# Shaping an antibody against ComFB

The target is the late competence development protein ComFB from Oceanospirillales: MTIEADIKNFYENLVVEELYQKNQQQLFETSELEDIACVALNHLPPRYYRHSVDMAFYLSRQELGEMRKKVEEAVEIGIKVVSEKKR

The starting antibody Fv is: VH: QVQLVQSGGGLVQPGGSLRVSCAASGFEIKYAVMDWVRQAPGKGFEWVGRSNPKAIPFTTEYAASVRGRFTISRHTSEDLLYLELNTVKTEDTAVYFCARAGYELTLKKVTYHPFFIWGQGTMVTVSS VL: DIQMTQSPSSVSASVGDRVIITCRASQGISKSLAWYQQKPGRAPRLLIYDASILFSGVPSRFSGRGSGTEFTLTINSLQPEDFATYYCQQYKSSPPTFGGGTKVEIK

Predicted complex (target, then binder):
């Protein structure tokens, strides 16, 4: 089901942020990054929001730290899955 | 208690240099888009430049009026943002604000949002 | 650069009045427009972003409308704390640019 509106999952932002960090040496093409993101997001709980500026303002440093740890782990799983498919 | 607390500034002669500092608390600048915006006395605002967090693969941007003369830098582990003003001109006289911008990130682009946290401002006066 | 033109430059109003401030962009900016409030000697604060979304903690008497090139900020029942200067700002393209400001004064 697709929601046509300004509803987004905040974990998408964090996953993309992590992927940019992990791909600084450009080991993955865009399609591979998309595959990694799908795997990672399927290992993360949803965190929906409507207003991005408000969300960035309200999330505590501790809560963001916990979310980023989950994202790091989920992205590592995604990298492993995608890398194994390249063999 | 999210805030930006500024320091530095003051009086400088044309052609001189000085540094304005901005300290963040309640969030980590490591993950933040940070900007400088200035307001000349009795005037409106002029954007000065933007520093991206390391995760965003875009370079620091500067307004044409200051490019080549001003430098934005970070001391990320201390949550500090700096603006170095070099070769200053009288038209650089203004209150300088640091500000945090929102942003959204996709695999293809960054989309910037407006300034939702502002420092208190630092006066820089350039006079001969 | 996208130029932002605000009108009026000032407004004299009484508590309880409805105040409307207009902002016009030199090119289409979709809904990438913010409104700020600034009191003398203070930093600005964000009121509205994406043309119409009220920032956290901003009273509901503030509202925003518009898309493309023409935008309005409305204060529906002016309060004593609303006497300030208001600025629009586009963030569609770099550099971000601001309107010239609208000073709302007590009548």
């Amino acid at each position: 089901m697709t929601i046509e509106a300004d509803i987004k999952n905040f974990y998408e932002n964090l996953v993309v942020e992590e992927l940019y960090q992990k791909n600084q040496q450009q080991l993955f093409e865009t399609s591979e990054l998309e595959d990694i993101a799908c795997v990672a997001l399927n290992h993360l709980p949803p965190r929906y929001y409507r207003h991005s500026v408000d969300m960035a303002f309200y999330l505590s440093r501790q809560e963001l730290g916990e979310m980023r740890k989950k994202v790091e782990e989920a992205v590592e799983i995604g990298i492993k899955v995608v890398s194994e498919k390249k063999r | 208690q999210v805030q930006l607390v500024q320091s530095g500034g003051g009086l400088v002669q044309p052609g001189g240099s000085l540094r304005v500092s901005c300290a963040a608390s309640g969030f980590e600048i490591k993950y933040a888009v940070m900007d400088w915006v200035r307001q000349a006395p009795g005037k409106g605002f002029e954007w000065v430049g933007r520093s991206n967090p390391k995760a965003i693969p875009f370079t620091t941007e500067y307004a044409a009026s200051v490019r080549g003369r001003f430098t934005i830098s970070r001391h990320t582990s201390e949550d500090l943002l700096y603006l170095e003003l070099n070769t200053v001109k009288t038209e650089d006289t203004a209150v300088y604000f640091c500000a945090r911008a929102g942003y959204e990130l996709t695999l293809k682009k960054v989309t910037y949002h407006p300034f939702f946290i502002w420092g208190q401002g630092t006066m820089v006066t350039v006079s001969s | 650069d996208i130029q932002m033109t605000q009108s009026p430059s000032s407004v004299s109003a009484s508590v309880g009045d409805r105040v409307i401030i207009t902002c016009r962009a030199s090119q289409g900016i979709s809904k990438s427009l913010a409104w700020y409030q600034q009191k003398p000697g203070r930093a600005p604060r964000l009121l509205i972003y994406d043309a119409s979304i009220l920032f956290s903690g901003v009273p509901s008497r503030f509202s925003g409308r518009g898309s493309g090139t023409e935008f309005t900020l409305t204060i529906n029942s002016l309060q004593p704390e609303d006497f300030a200067t208001y600025y629009c700002q586009q963030y569609k393209s770099s550099p971000p640019t601001f309107g010239g400001g609208t000073k709302v004064e007590i009548k």

The site is mostly helical, with greasy patches around target V16/Y20 and V53/F57 amid charged residues. Each chain is numbered sequentially. Nothing here is measured: all structures and effects on binding are computed.

## 1. Heavy-chain E28S/K54M, light-chain Y49V

Heavy-chain E28 salt-bridges target R61, and K54 grazes target Q24. Light-chain Y49, in the framework, hydrogen-bonds target D54. Is this mutant predicted to bind more poorly than the start?

Yes, more poorly. Serine and valine give up the bridge and the hydrogen bond, and either loss could be responsible.

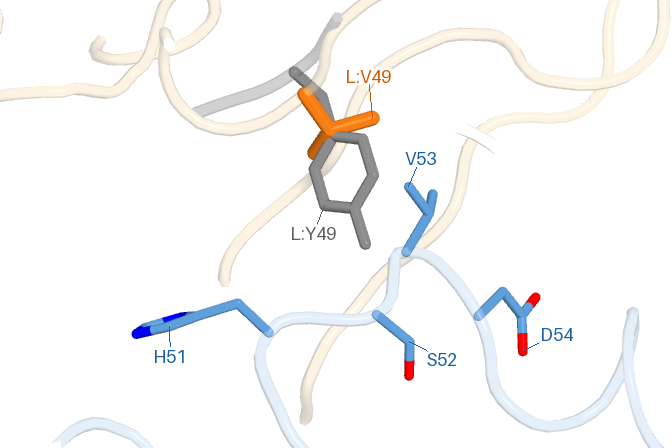
Light-chain Y49V near target V53 and D54, with old side chains gray, new ones orange and the target blue. Each close-up shows one of several predicted models, with close polar atoms joined by dashes; some don't hold up in repeat predictions, and the text doesn't count them.

## 2. Heavy-chain E28D

This edit shortens the CDR-H1 acid that pairs with target R61. Is it expected to enhance or reduce affinity?

To enhance it, and this becomes the working design. The salt bridge goes, but D28 still rests against the arginine, which now hydrogen-bonds the heavy-chain F27 backbone. Perhaps the loop sits better.

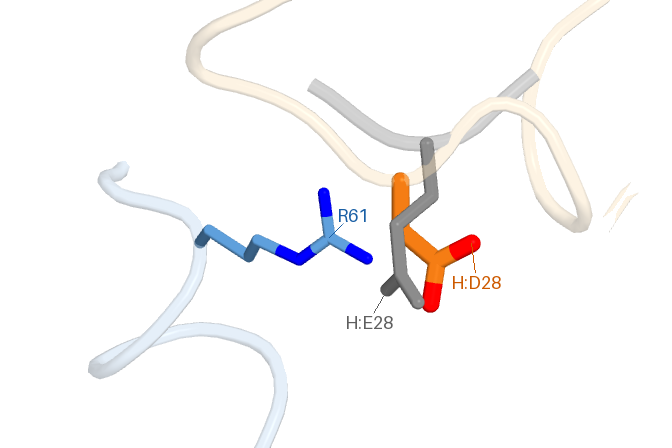
Heavy-chain E28D beside target R61.

## 3. Heavy-chain G26N/F27Y/Y31R

In CDR-H1, G26 grazes target R61, F27's backbone bonds to it, and Y31 lies against target R68. Do these edits weaken the modelled interaction?

They do. The backbone bond disappears, and R31 sets one positive charge beside another, plausibly repelling the target.

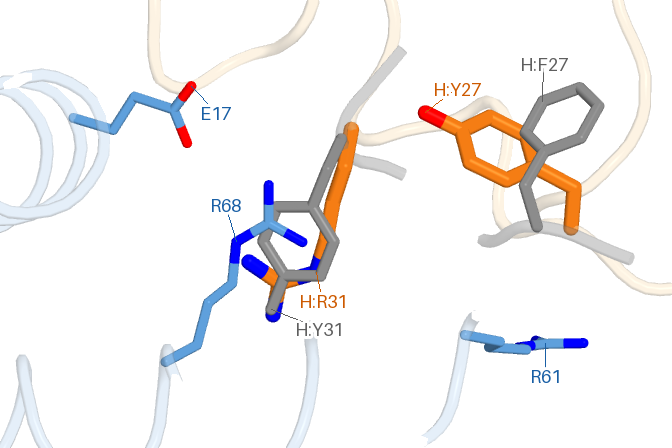
Heavy-chain Y31R/F27Y with target E17, R61 and R68.

## 4. Heavy-chain T106V

T106, in CDR-H3, hydrogen-bonds target Y20 through its backbone. Would valine strengthen the predicted grip?

No, it weakens it. The backbone bond survives, so the contacts leave this unexplained.

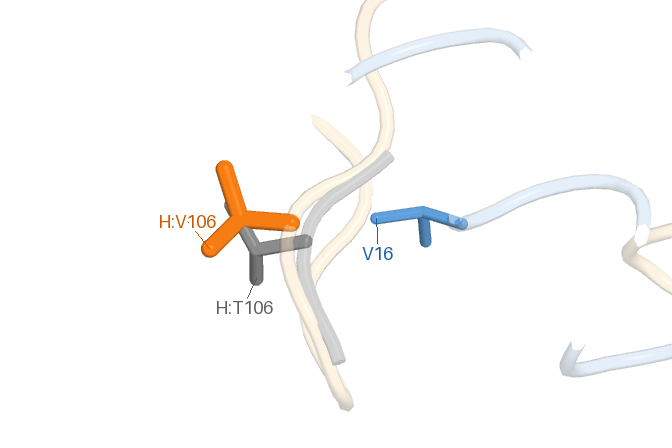
Heavy-chain T106V near target V16.

## 5. Heavy-chain K54Q/L107A, light-chain L54M

Heavy-chain K54 hydrogen-bonds target Q21, and L107 nestles against target V16, L33 and E34. Light-chain L54 hardly reaches the target. Is the mutant deleterious to computed binding?

Yes. Q54 drops the hydrogen bond, and A107 gains a backbone bond to target Y20 but loses the packing. Alanine is probably too small here.

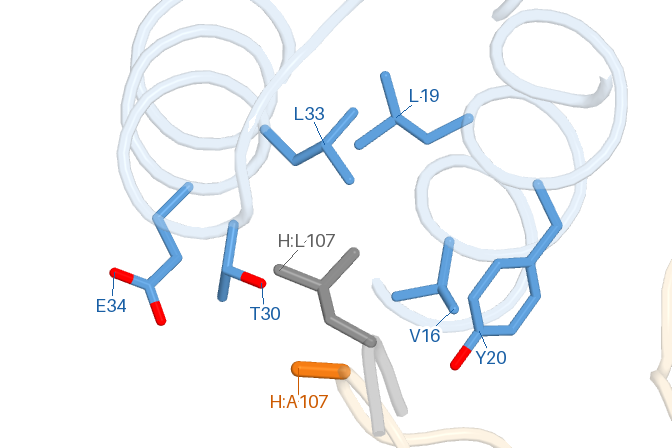
Heavy-chain L107A facing target V16, L33 and E34.

## 6. Heavy-chain K108E/V110L/F116I

In CDR-H3, K108 and V110 skim target Y20, while F116 covers target V53, A56 and F57. Should these edits be avoided?

Not necessarily: predicted binding is about level, and the working design stays. I116 retains only target F57, and light-chain Y49 loses its bond to target D54, so these contacts seem to allow some slack.

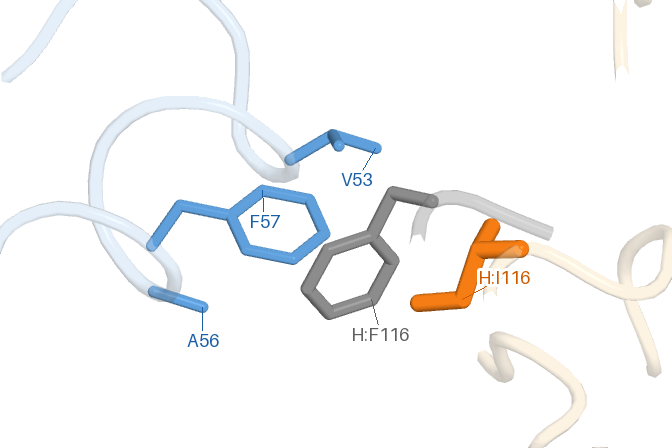
Heavy-chain F116I over target V53, A56 and F57.

## 7. Heavy-chain Y31H/G102P/L107F

Y31 leans on target R68, G102 in CDR-H3 makes no lasting contact, and L107 meets target V16, L33 and E34. Is this a poorer binder in the prediction?

No, a better one, and all three edits are kept. H31 hydrogen-bonds target R68, P102 settles on target V53 and A56, and F107 extends to target L19 and A37. Fuller hydrophobic burial may help, though the credit cannot be divided.

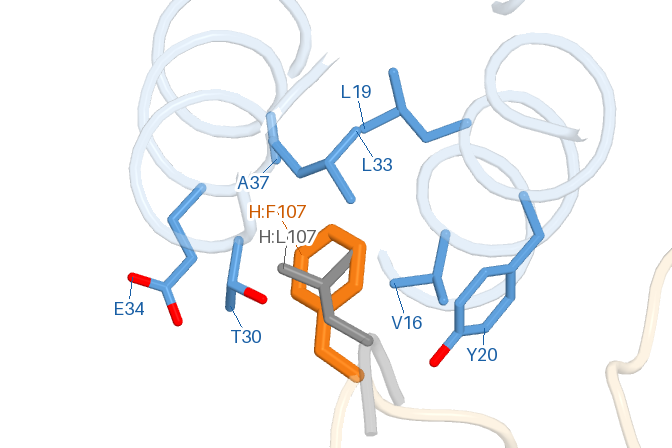
Heavy-chain L107F among target V16, L19, L33 and A37.

## 8. Heavy-chain P53I/I56L/T111I

P53 and I56 in CDR-H2, like T111 in CDR-H3, have no stable hold on the target. Should we expect affinity to rise or fall?

It is expected to rise, and this becomes the working design. I53 reaches target E17 and L56 reaches target Y20, while I111 stays clear. The added packing along that helix is a likely reason.

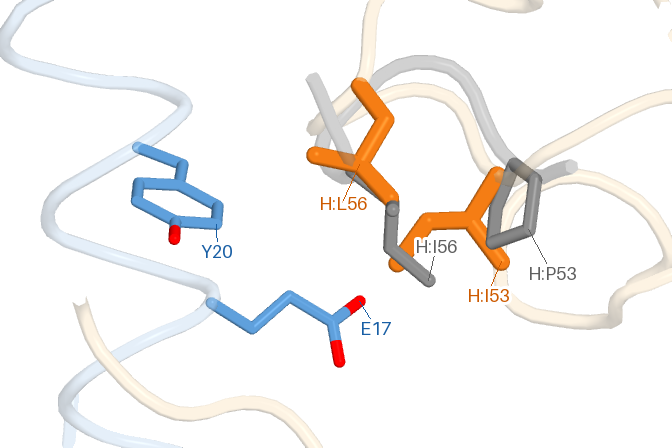
Heavy-chain I56L/P53I against target E17 and Y20.

## 9. Heavy-chain L56I/F107R, light-chain Y49K

Heavy-chain L56 touches target Y20, and F107 fills the pocket around target L19. Light-chain Y49 spans target H51, V53 and D54. Does the predicted interaction weaken?

Yes, greatly. The complex is too uncertain to read contacts from, though burying arginine in a greasy pocket would be costly.

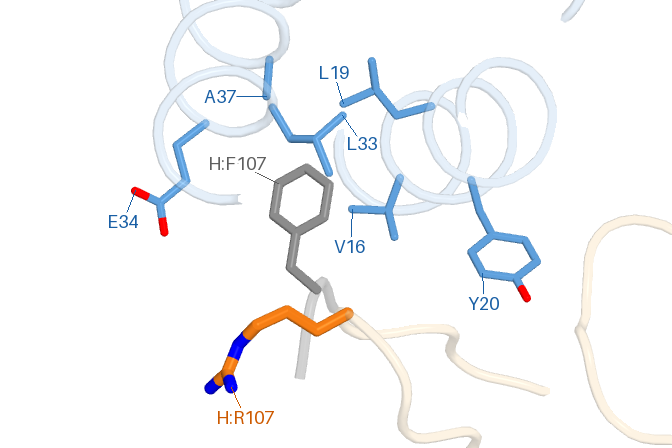
Heavy-chain F107R with target V16, L19 and L33.

## 10. Heavy-chain A55N/F116Y, light-chain Y49L

Heavy-chain A55 touches target E17, F116 covers the target V53 patch, and light-chain Y49 bonds to target D54. Would this mutant grip harder in the model?

No, the predicted grip loosens. N55 hydrogen-bonds target Q21 and Y116 preserves the packing, but L49 keeps only target V53. That loss, with fewer contacts to target E17, may outweigh the gain.

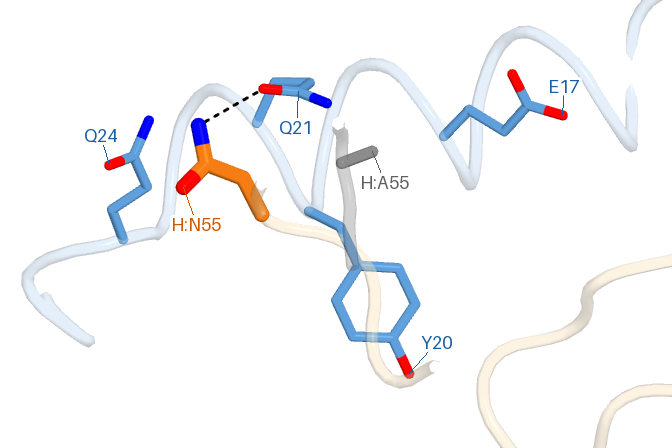
Heavy-chain A55N near target E17, Q21 and Q24.

## 11. Heavy-chain L56Y/E104R, light-chain Y49W

Heavy-chain L56 rests on target Y20, and E104 in CDR-H3 salt-bridges target K8. Light-chain Y49 bonds to target D54. Are these edits predicted to be deleterious?

Yes, severely. Y56 keeps its contact, but R104 confronts the lysine with like charge and W49 loses the hydrogen bonds. Repulsion probably contributes.

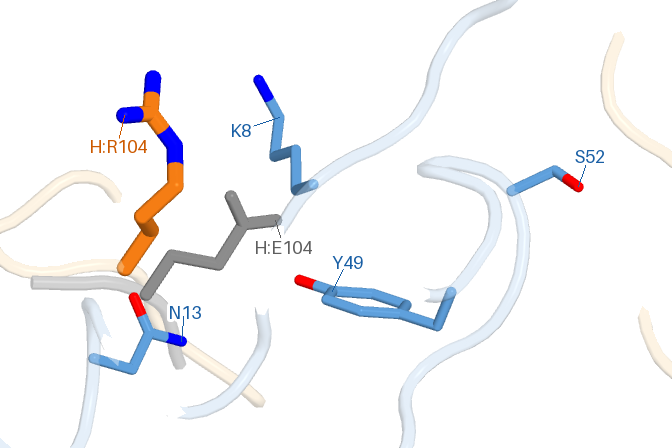
Heavy-chain E104R near target K8 and S52.

## 12. Heavy-chain T106V/P114I, light-chain L54F

Heavy-chain T106 holds target Y20 by its backbone, P114 touches target V53, and light-chain L54 grazes target D54. Is this a mutant to avoid?

Yes, predicted binding drops sharply. I114 keeps its contact and F54 has none, while V106 shifts to target E12, N13 and V16. Losing the proline may let CDR-H3 rearrange, though T106V also hurt alone.

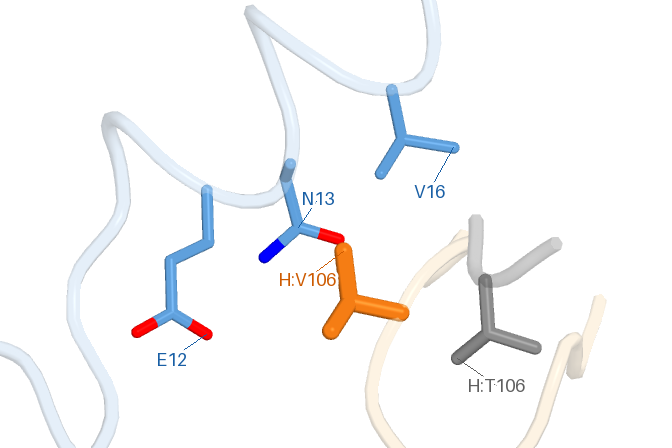
Heavy-chain T106V by target E12, N13 and V16.

## 13. Light-chain I53F

I53, in CDR-L2, lies against target H51. Does phenylalanine make a poorer predicted binder?

No, a roughly equivalent one, and the edit is not kept. The ring meets the same histidine, and gains and losses elsewhere apparently cancel.

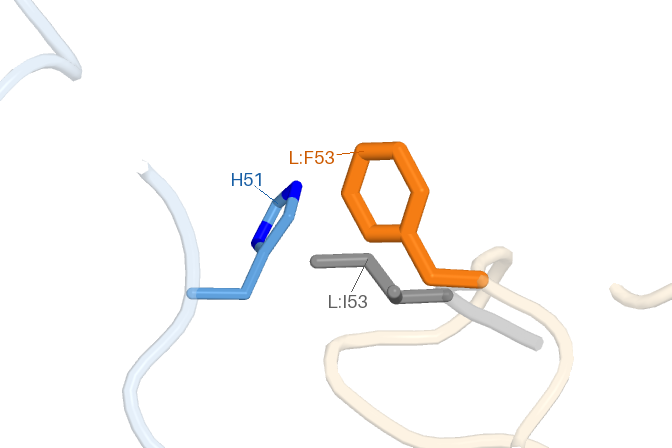
Light-chain I53F beside target H51.

## 14. Heavy-chain H31W/L105Y, light-chain F55R

Heavy-chain H31 hydrogen-bonds target E17 and R68, and L105 lies along target V16, E17 and Y20. Light-chain F55 covers target V53 and F57. Is affinity expected to be enhanced or reduced?

Greatly reduced. W31 loses both hydrogen bonds, Y105 packs similarly but loses a backbone bond to target N13, and R55 largely leaves its patch, which presumably suits a nonpolar ring better.

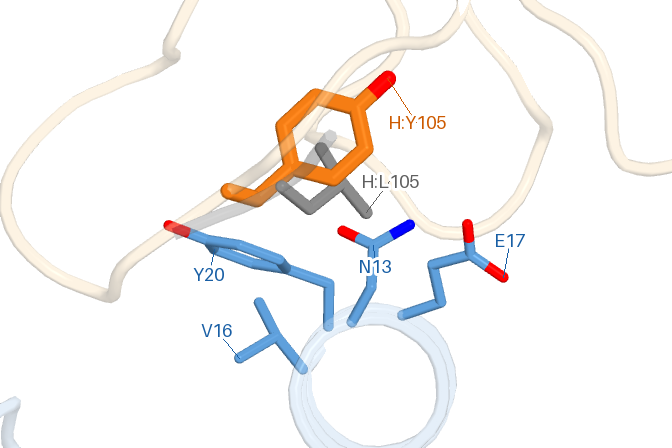
Heavy-chain L105Y along target N13, V16, E17 and Y20.

## 15. Heavy-chain G26D/P57Y/F107I

G26 and P57 only brush target R61 and Q24, respectively, while F107 occupies its pocket. Does the computed interaction weaken?

Yes, markedly. D26 remains peripheral and Y57 bonds to the target Y20 backbone, but I107 misses target L19 and A37. An underfilled pocket may be partly responsible.

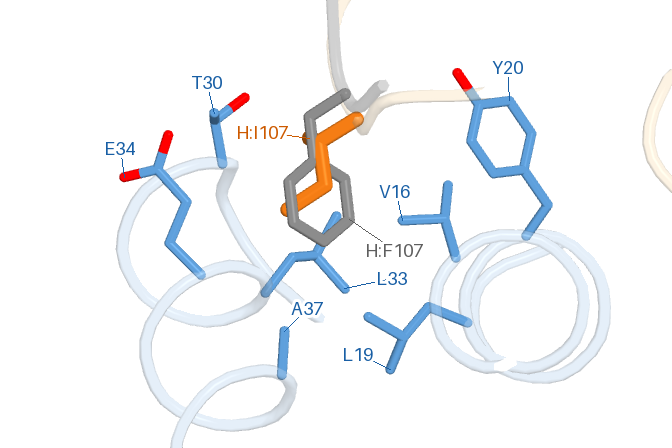
Heavy-chain F107I facing target V16, L19, L33 and A37.

## 16. Heavy-chain E104R/K108T/F116S

E104 engages target K8 and S52, K108 skims target Y20, and F116 covers the target V53 patch. Would these edits strengthen predicted binding?

No, they weaken it greatly. R104 again faces the lysine, and S116 barely reaches target F57. Unlike the earlier isoleucine, serine probably offers too little nonpolar surface.

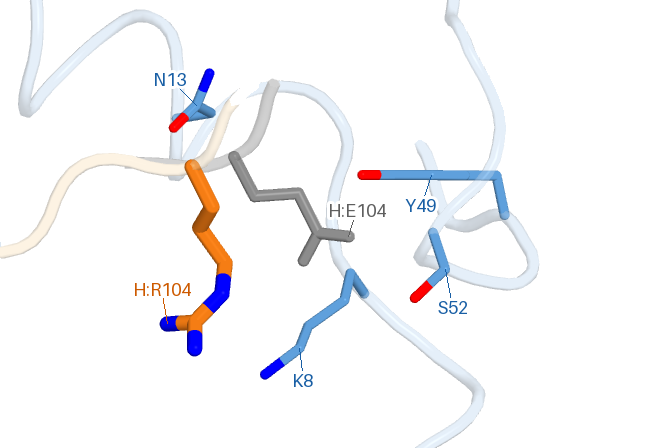
Heavy-chain E104R with target K8 and S52.

## 17. Heavy-chain F27W/P102R/F116W

F27 grazes target R61, while P102 and F116 share target V53 and A56. Is this mutant deleterious to modelled binding?

Yes, strongly. W27 gains a backbone bond to target R61, but R102 turns to target H51 and W116 to target D54. Both leave the hydrophobic patch, perhaps being too bulky for it.

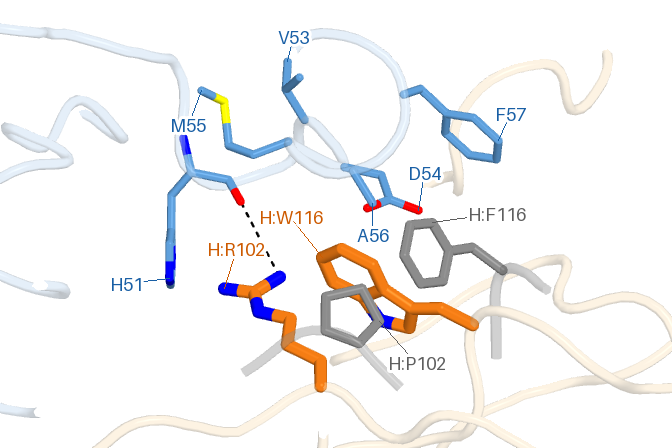
Heavy-chain F116W/P102R around target H51, V53, D54 and A56.

## 18. Heavy-chain F27Y/A55V/Y103H

F27 skims target R61, A55 touches target E17, and Y103 in CDR-H3 hydrogen-bonds that glutamate. Should these edits be avoided?

Yes, predicted binding falls steeply. V55 moves to target Q21, and the shorter H103 only brushes target N13. Both release the glutamate, a plausible cause.

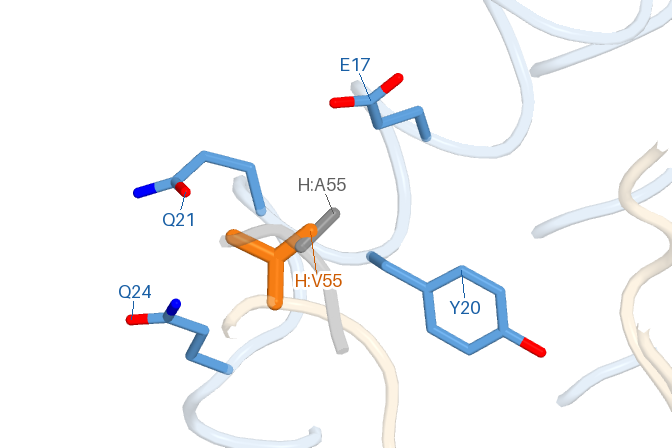
Heavy-chain A55V near target E17 and Q21.

## What ComFB wants

The best design is mutant 8, carrying heavy-chain E28D/Y31H/P53I/I56L/G102P/L107F/T111I. Its modelled interface is confident, and it is predicted to bind far better than the start.

Its sequence is: VH: QVQLVQSGGGLVQPGGSLRVSCAASGFDIKHAVMDWVRQAPGKGFEWVGRSNIKALPFTTEYAASVRGRFTISRHTSEDLLYLELNTVKTEDTAVYFCARAPYELTFKKVIYHPFFIWGQGTMVTVSS VL: DIQMTQSPSSVSASVGDRVIITCRASQGISKSLAWYQQKPGRAPRLLIYDASILFSGVPSRFSGRGSGTEFTLTINSLQPEDFATYYCQQYKSSPPTFGGGTKVEIK

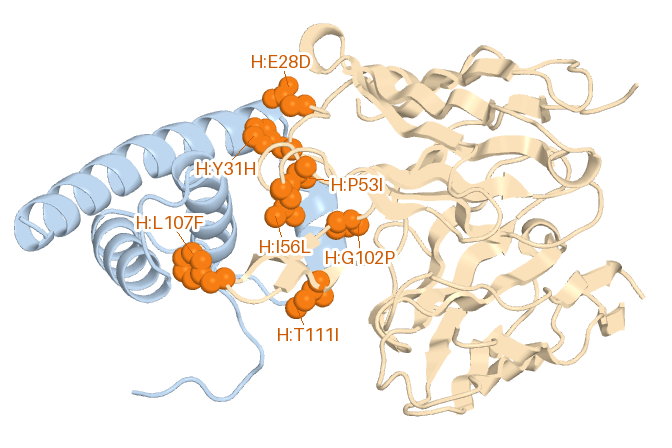
The final complex, with the target pale blue, the binder pale orange and changed side chains as orange spheres.

The predictions favor covering both greasy patches, though most evidence comes from combined edits. Heavy-chain F107 fills the pocket at target V16, L19, L33 and A37, while L105 and L56 pack against target Y20. Heavy-chain P102 and F116, with light-chain F55, cover the target V53 patch.

They also favor matched polar partners: acids at heavy-chain 28 and 104 for target R61 and K8, heavy-chain H31 and Y103 for target E17, and light-chain Y49 for target D54. They argue against positive charges beside target K8 or R68, small or charged side chains on the greasy patches, and valine in place of heavy-chain T106.